Designing a minibinder against a Malassezia Roadblock/LAMTOR2 domain protein

The starting design is a 92-residue helical minibinder set against a Roadblock/LAMTOR2 domain-containing protein from Malassezia. Its first helix lies between a target helix and the neighbouring strands, its third helix flanks that target helix, and its second reaches the edge of the site. Every structure and outcome here is computed, and no binding has been measured.

Target sequence: MASAVPRPGEAPDEAVQILAHLTQHRQVRGCVTLTTDGRVLWSGGAAFVAGEGEATDALERVVQFVRDMLDVVTRHVDEVEADDELSLLRVRTKKYELLVTPSQKYVLVVMQEPGSG

Starting binder sequence: SAEEFYLILKQFFLIVWAILHSIDPEFAEKHKDEFADIEKKIDKLREAIKKDPEKLFEKVKDLILKVINSLEDDPEKALKKFQKLLKAIEEQ

Structure prediction before any mutation:
């Protein structure tokens, strides 16, 4: 993984290497996994991780942006239809696209090149 | 840790979805419900994924690689291989 020091142990090292390889795909600028309180568990890709494994300024800005969007959306989604939950938030700008999936304990984010069309 | 492999699999899915959406947005939109079902199934299988992650990874490693290798050339095959990956986890 392009985040901090990989851990030997229970997670297969090869699975971590495969995931890290995918963050190098030309359409992917970076990925990050957060706890619900906003702590970064791991991150990857050139947009978020510098060459020595240090977090970039862009990572902090994207994390804050995602947290602010989720704060608003998750408080109001069930006001449109009762008992509903956010499953996917997709934000496309002229310069990038974010895919965000919240779960009970984690928030998963991919920053990618914007789609054609 | 076992939770770590579960998170790796979830992130793998999201990256696959992101790549497919970037390279073939019409395919991604056409199959958006299938992608949503895959995500829900990963969550349902969380405890199965966590039980023995090394054994599970060895069982599904080739399917993971087939998903990756199909992404650019054959998105439908990549999607079908991902569905097969989840079925293999379920049968554990």
């Amino acid at each position: 993984m392009a985040s901090a020091v990989p851990r030997p142990g229970e997670a297969p090292d090869e699975a971590v290497q495969i995931l890290a390889h995918l963050t190098q795909h030309r359409q992917v600028r970076g990925c990050v996994t957060l706890t619900t309180d906003g702590r970064v568990l791991w991150s990857g890709g050139a947009a978020f991780v510098a060459g020595e494994g240090e977090a970039t300024d862009a990572l902090e800005r994207v994390v804050q942006f995602v947290r602010d969007m989720l704060d608003v959306v998750t408080r109001h989604v069930d006001e449109v239809e009762a008992d509903d939950e956010l499953s996917l938030l997709r934000v496309r700008t002229k310069k990038y696209e974010l895919l965000v999936t919240p779960s009970q304990k984690y928030v998963l984010v991919v920053m990618q090149e914007p789609g054609s069309g | 840790s076992a939770e770590e492999f579960y998170l790796i699999l979830k992130q793998f899915f999201l990256i696959v979805w992101a790549i497919l959406h970037s390279i073939d947005p019409e395919f991604a939109e056409k199959h958006k419900d299938e992608f949503a079902d895959i995500e829900k199934k990963i969550d349902k299988l969380r405890e199965a994924i966590k039980k023995d992650p090394e054994k599970l990874f060895e069982k599904v490693k080739d399917l993971i690689l087939k998903v990756i290798n199909s992404l650019e050339d054959d998105p439908e095959k990549a999607l079908k291989k991902f569905q097969k990956l989840l079925k293999a986890i379920e049968e554990q």

Each design makes its swaps in the running best, initially the starting binder, and is compared with it. Swapped positions always belong to the binder, and the residues they touch to the target.

The first design swaps Q to Y at position 11 and L to F at position 14. Q11 hydrogen-bonds to target T33 and the V109 backbone, while L14 rests on L108, V109 and V110. The result is a predicted loss, with no reliable placement on the target. Tyrosine may be too bulky for glutamine's site.

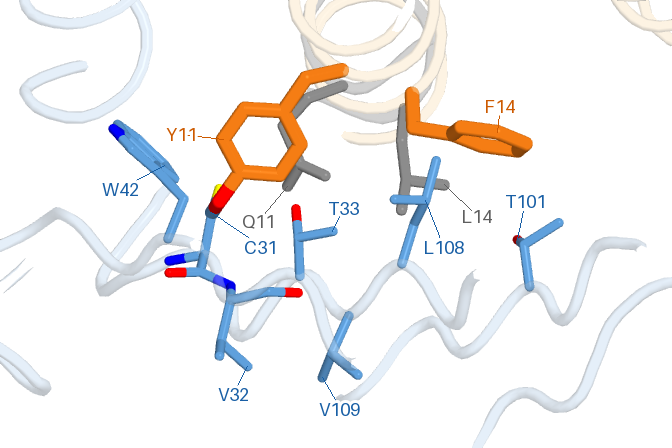
Q to Y at position 11 and L to F at position 14 near target T33, L108 and V109, with old side chains gray, new ones orange and target residues blue. Here and below, any dashes link polar atoms that lie close in one sampled model; some don't hold up in repeat predictions, and the text doesn't count them.

Next come S to Y at position 1, Q to L at position 11 and F to R at position 57. S1 grazes target E10 and A11, Q11 makes its hydrogen bonds, and F57 covers P12, E14, A15 and I18. A large predicted loss follows, and the pose is uncertain. Leucine cannot make those bonds and arginine brings charge to a mostly nonpolar patch, so either could contribute.

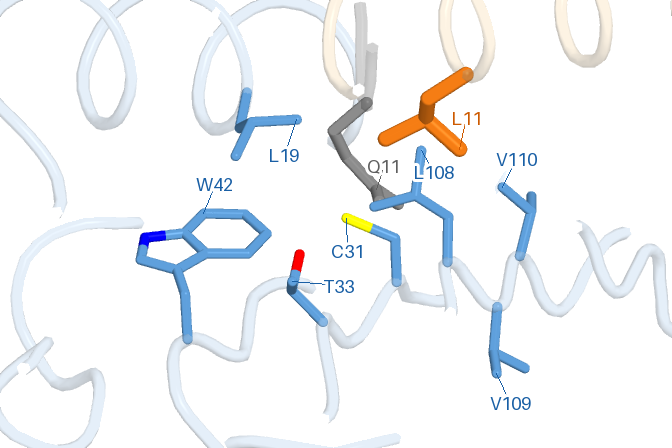
Q to L at position 11, with target L19, T33 and V109.

P53 only brushes target P12, and L65 leans on I18. Swapping P to L at position 53 and L to Q at position 65 gives a predicted loss. No dependable pose emerges, though glutamine plausibly makes a poorer cover for I18.

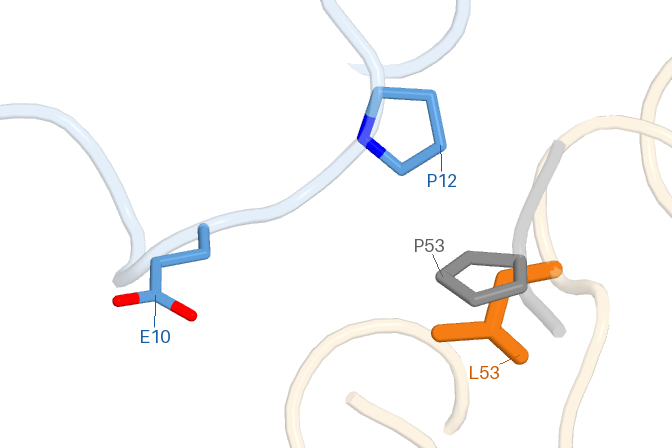
P to L at position 53, with target E10 and P12.

Now take I to K at position 8 and E to Q at position 72. I8 lies against target A15 and L19, while E72 hydrogen-bonds to H25 and pairs with R26. The predicted loss is large, leaving no trustworthy arrangement. Burying lysine's charge and neutralizing a salt-bridge partner are both possible costs.

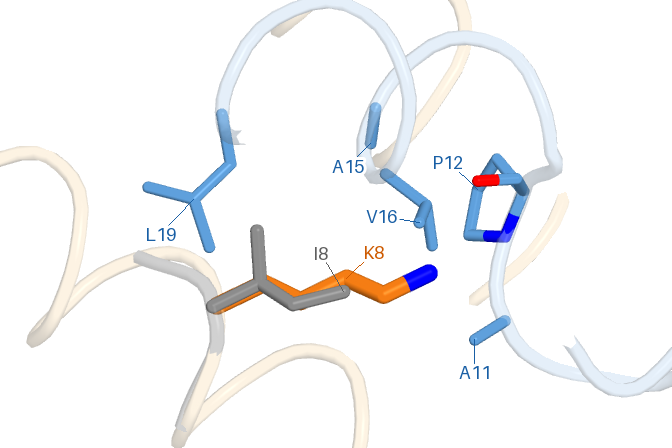
I to K at position 8, overlaid on the earlier pose beside target A15 and L19.

The next design swaps W to Y at position 17, which touches target L99, and L to Y at position 65, beside I18. A predicted gain makes it the running best. Y17 reaches L88 as well as L99 and hydrogen-bonds to R90, while Y65 keeps I18 and hydrogen-bonds to E14. Tyrosine probably suits both sites because its ring covers nonpolar surface while its hydroxyl meets a charged neighbour.

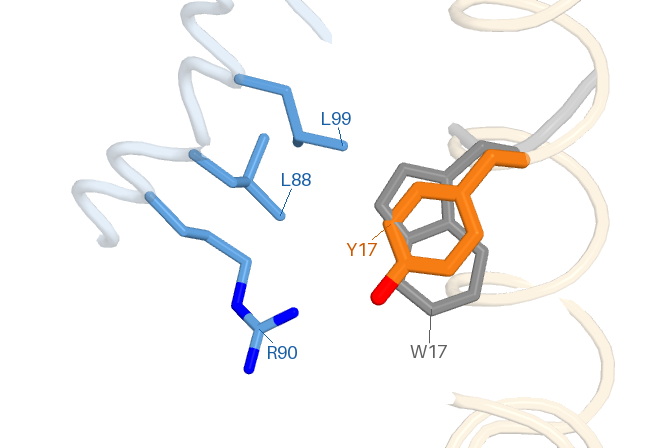
W to Y at position 17, with target L88, R90 and L99.

Q11 now touches target L19, L108 and the V109 backbone, and L14 touches L99 and L108 through V110. Swapping Q to E at position 11 and L to F at position 14 brings a predicted gain, and both carry forward. E11 forms a salt bridge with R7 and a hydrogen bond to T33. F14 spreads farther over the strands, adding L88, V100 and T101, though Y17 loses its bond to R90. Since F14 also appeared in the first design, its value seems to depend on the residues around it.

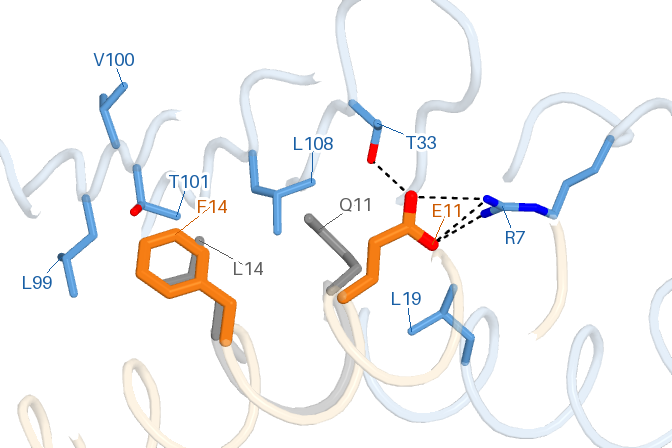
Q to E at position 11 and L to F at position 14, with target R7, T33, L99 and T101.

Consider I to S at position 15 and H to I at position 21. I15 nestles against target L22 and C31, and H21 hydrogen-bonds to R90. This produces a large predicted loss and no credible pose. Small, polar serine may leave a hydrophobic hollow unfilled, and isoleucine cannot replace the hydrogen bond.

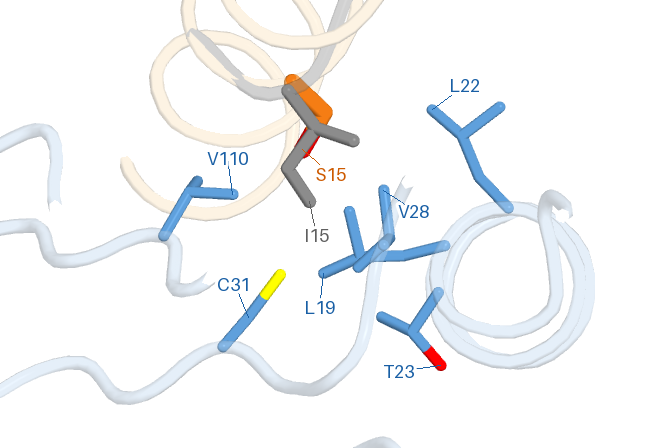
I to S at position 15, overlaid on the earlier pose near target L22 and C31.

Another design swaps E to V at position 11, the partner of target R7 and T33, and H to S at position 21, the partner of R90. It shows a predicted loss. V11 touches L19 and W42 but makes neither polar link, and S21 scarcely reaches R90. Nonpolar packing appears not to make up for the missing bonds.

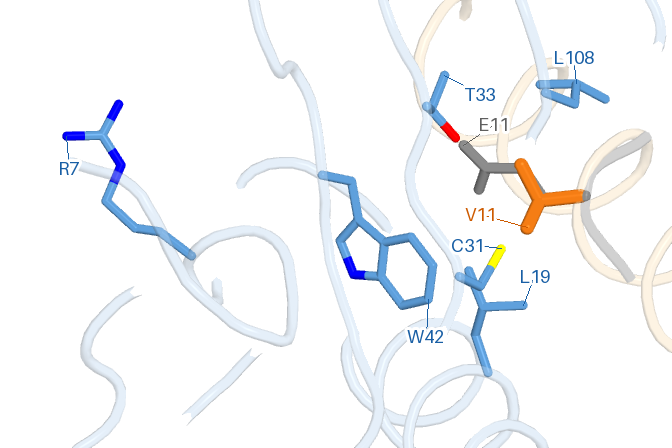
E to V at position 11, with target R7, L19, T33 and W42.

Both E4 and E11 form salt bridges with target R7. With E to R at position 4 and E to S at position 11, the outcome is a predicted loss. R4 pairs with target E10 and D13 instead, and S11 keeps only L19. Leaving R7 without either acidic partner is a likely cost.

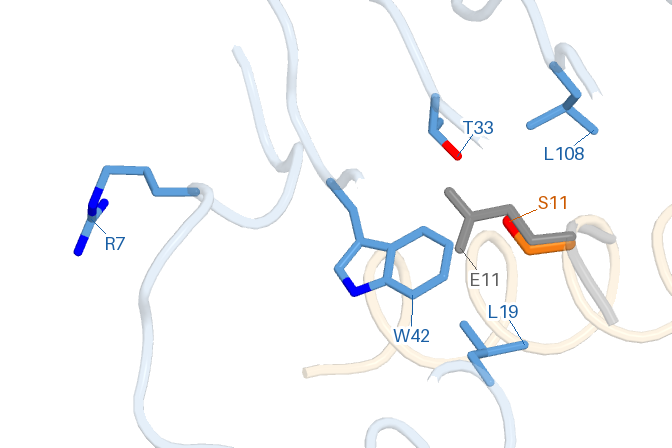
E to S at position 11, with target R7, L19 and T33.

Next are L to M at position 7, which sits on target T33 and Y106, and V to A at position 16, which skims L22. The design suffers a large predicted loss. M7 trades T33 for L41, A16 still skims L22, and binder E4 loses its bridge to R7. These modest shifts do not readily explain so large a drop.

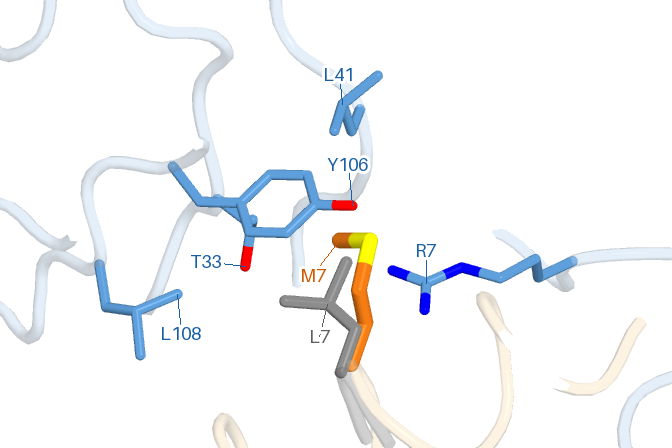
L to M at position 7, with target T33, L41 and Y106.

Y6 hydrogen-bonds to target Q104, and Y65 bonds to E14 while covering I18. Swapping Y to L at position 6 and Y to R at position 65 leads to a large predicted loss, with no convincing placement. Leucine lacks the hydroxyl, and arginine, though it could pair with E14, may cover I18 poorly.

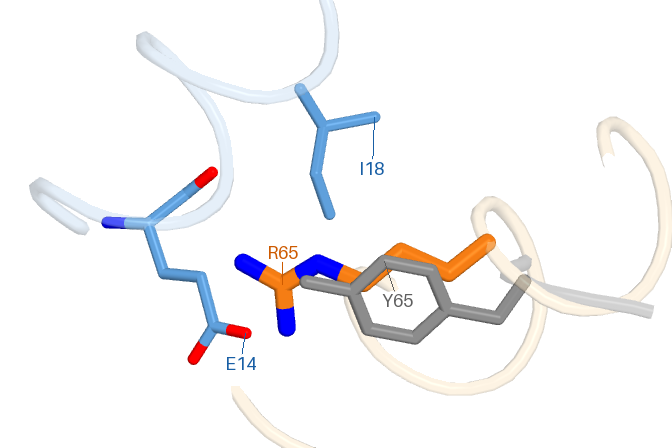
Y to R at position 65, overlaid on the earlier pose beside target E14 and I18.

Now come I to Y at position 23, next to target Q27, and F to Y at position 57, on the patch from P12 to I18. Again the predicted loss is large. Y23 leaves Q27, Y57 retains only E14 and A15, and binder E4 and I8 lose hold of R7. The larger side chains may nudge the binder out of place.

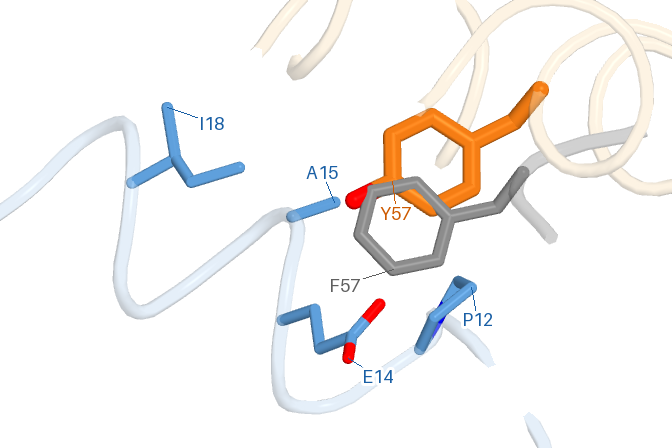
F to Y at position 57, with target P12, E14, A15 and I18.

S22 hydrogen-bonds to target Q27, and E54 touches P12. The swaps S to K at position 22 and E to L at position 54 yield a large predicted loss. L54 stays on P12, while K22 pairs with E97 and bonds to the E113 backbone but approaches the positive R92. Repulsion there, and lost contacts at the helix's other end, may outweigh the new bonds.

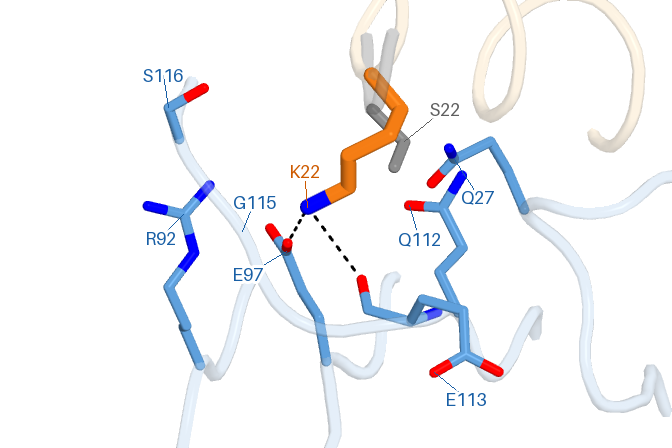
S to K at position 22, with target Q27, R92, E97 and E113.

The next design combines H to S at position 21, K to Y at position 81 and K to E at position 84. H21 bonds to target R90, while neither lysine has a lasting target contact. A predicted gain makes this the running best. S21 only grazes the target, and Y81 and E84 stay clear, so the contacts offer little explanation. S21's presence here does suggest that valine drove the earlier loss they shared.

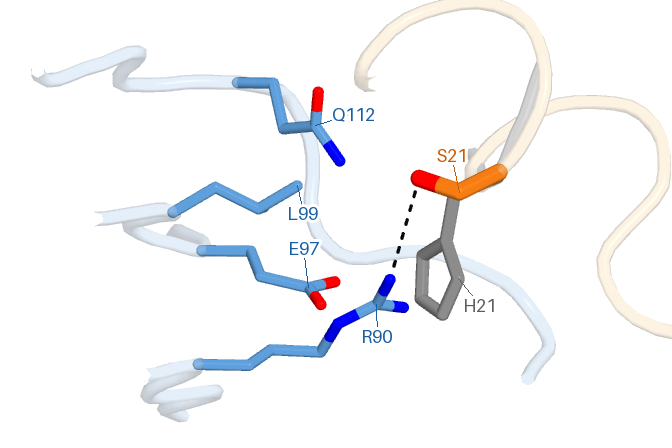
H to S at position 21, with target R90, L99 and Q112.

F14 spans the target's strands, and F57 covers P12, E14, A15 and I18. Swapping F to M at position 14 and F to Y at position 57 causes a large predicted loss. Y57 keeps its neighbours and adds a hydrogen bond to E14, but M14 holds only T101 and L108. A slim, flexible chain probably cannot replace the broad ring.

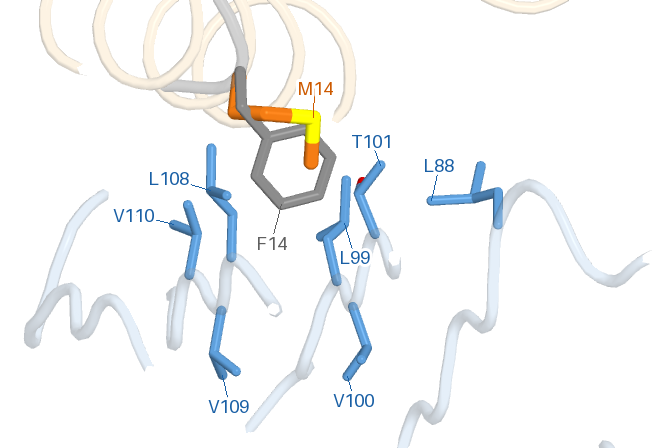
F to M at position 14, with target L99, T101, L108 and V110.

Then come I to D at position 8, against target R7, A15, V16 and L19, and Y to H at position 17, against L88 and L99. This is a large predicted loss, without a settled pose. Both swaps put more polar groups on greasy surfaces, and position 8 has now accompanied a loss with either charge.

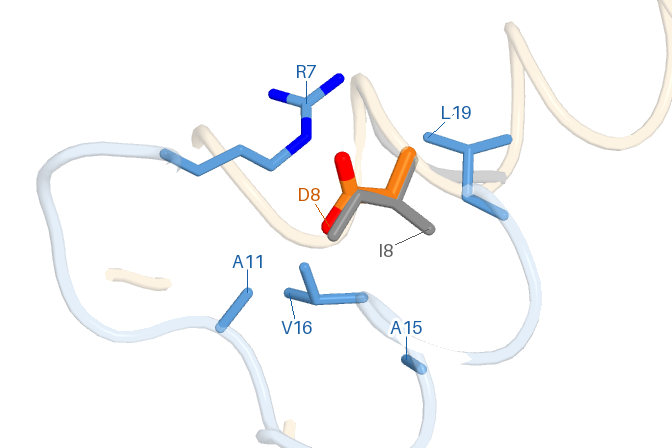
I to D at position 8, overlaid on the earlier pose near target R7, A15, V16 and L19.

Another design swaps F to L at position 14, on the target's strands, and E to D at position 72, beside H25 and R26. A predicted loss results. D72 preserves both polar links, whereas L14 gives up L88, V100 and T101, and binder E11 parts from R7. Reduced coverage of the strands looks the likelier cause.

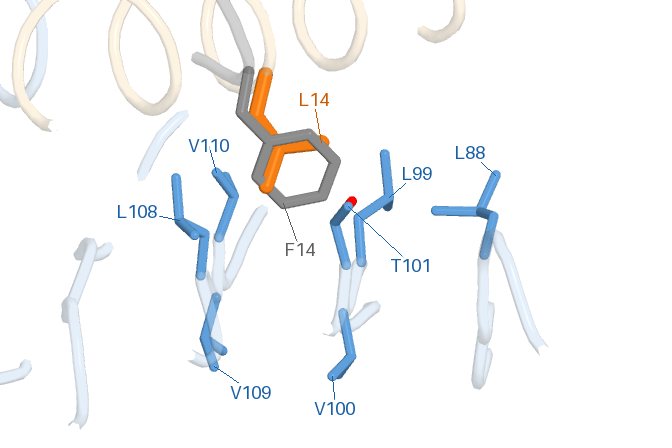
F to L at position 14, with target L88, V100, T101 and L108.

Take E to Q at position 54, just brushing target P12, with F to Y at position 57, on the P12 to I18 patch. The pair gives a large predicted loss. Q54 rests on P12 and Y57 keeps the whole patch, yet binder E4 and I8 lose R7. That happens in every design carrying Y57, suggesting that its hydroxyl disturbs the fit, although it is never tested alone.

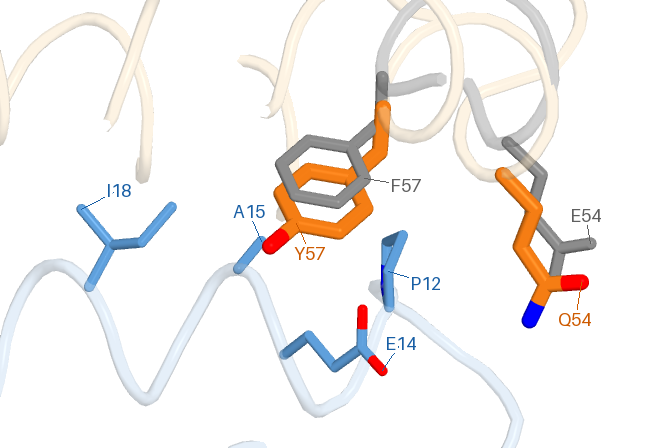
F to Y at position 57 and E to Q at position 54, with target P12, E14, A15 and I18.

I64 touches target I18, and E72 links to H25 and R26. Swapping I to M at position 64 and E to D at position 72 earns a predicted gain, and both are kept. M64 stays on I18, D72 lies against H25 with both links intact, and binder I68 now meets target H21. The helix may seat more snugly, but neither swap can be credited alone.

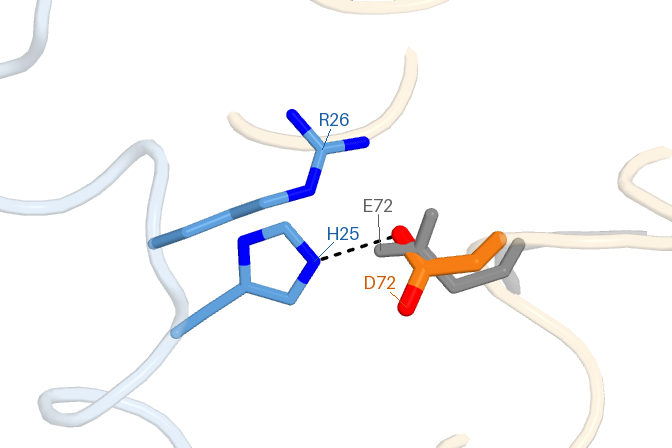
E to D at position 72, with target H25 and R26.

This design is the best overall, with a confidently modelled interface and a large predicted gain over the start. It carries E11, F14, Y17, S21, M64, Y65, D72, Y81 and E84, and in its model S21 hydrogen-bonds to target R90.

Final binder sequence: SAEEFYLILKEFFFIVYAILSSIDPEFAEKHKDEFADIEKKIDKLREAIKKDPEKLFEKVKDLMYKVINSLDDDPEKALKYFQELLKAIEEQ

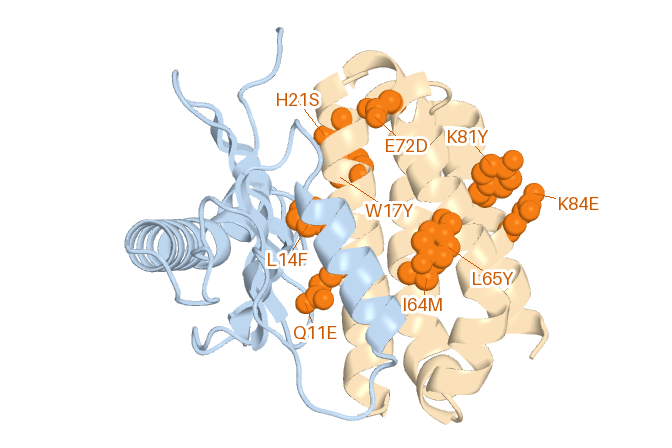
The final complex, with the target pale blue, the binder pale orange and side chains that differ from the start as orange spheres.

The predictions favor a nonpolar core on the binder's first helix: L7, I8 and I15, with a broad F14 ring across the target's strands and Y17 on target L88 and L99. On the third helix, they favor F57 over target P12 and A15, with M64 and Y65 against target I18. Acidic side chains at binder positions 11 and 72 meet target R7 and R26, and small serines suit positions 21 and 22. Most swaps come in groups, so these preferences are inferences. The predictions argue against charge at position 8, polarity at 15, lysine at 22, a smaller side chain at 14, tyrosine or arginine at 57, and replacing the acid at 11.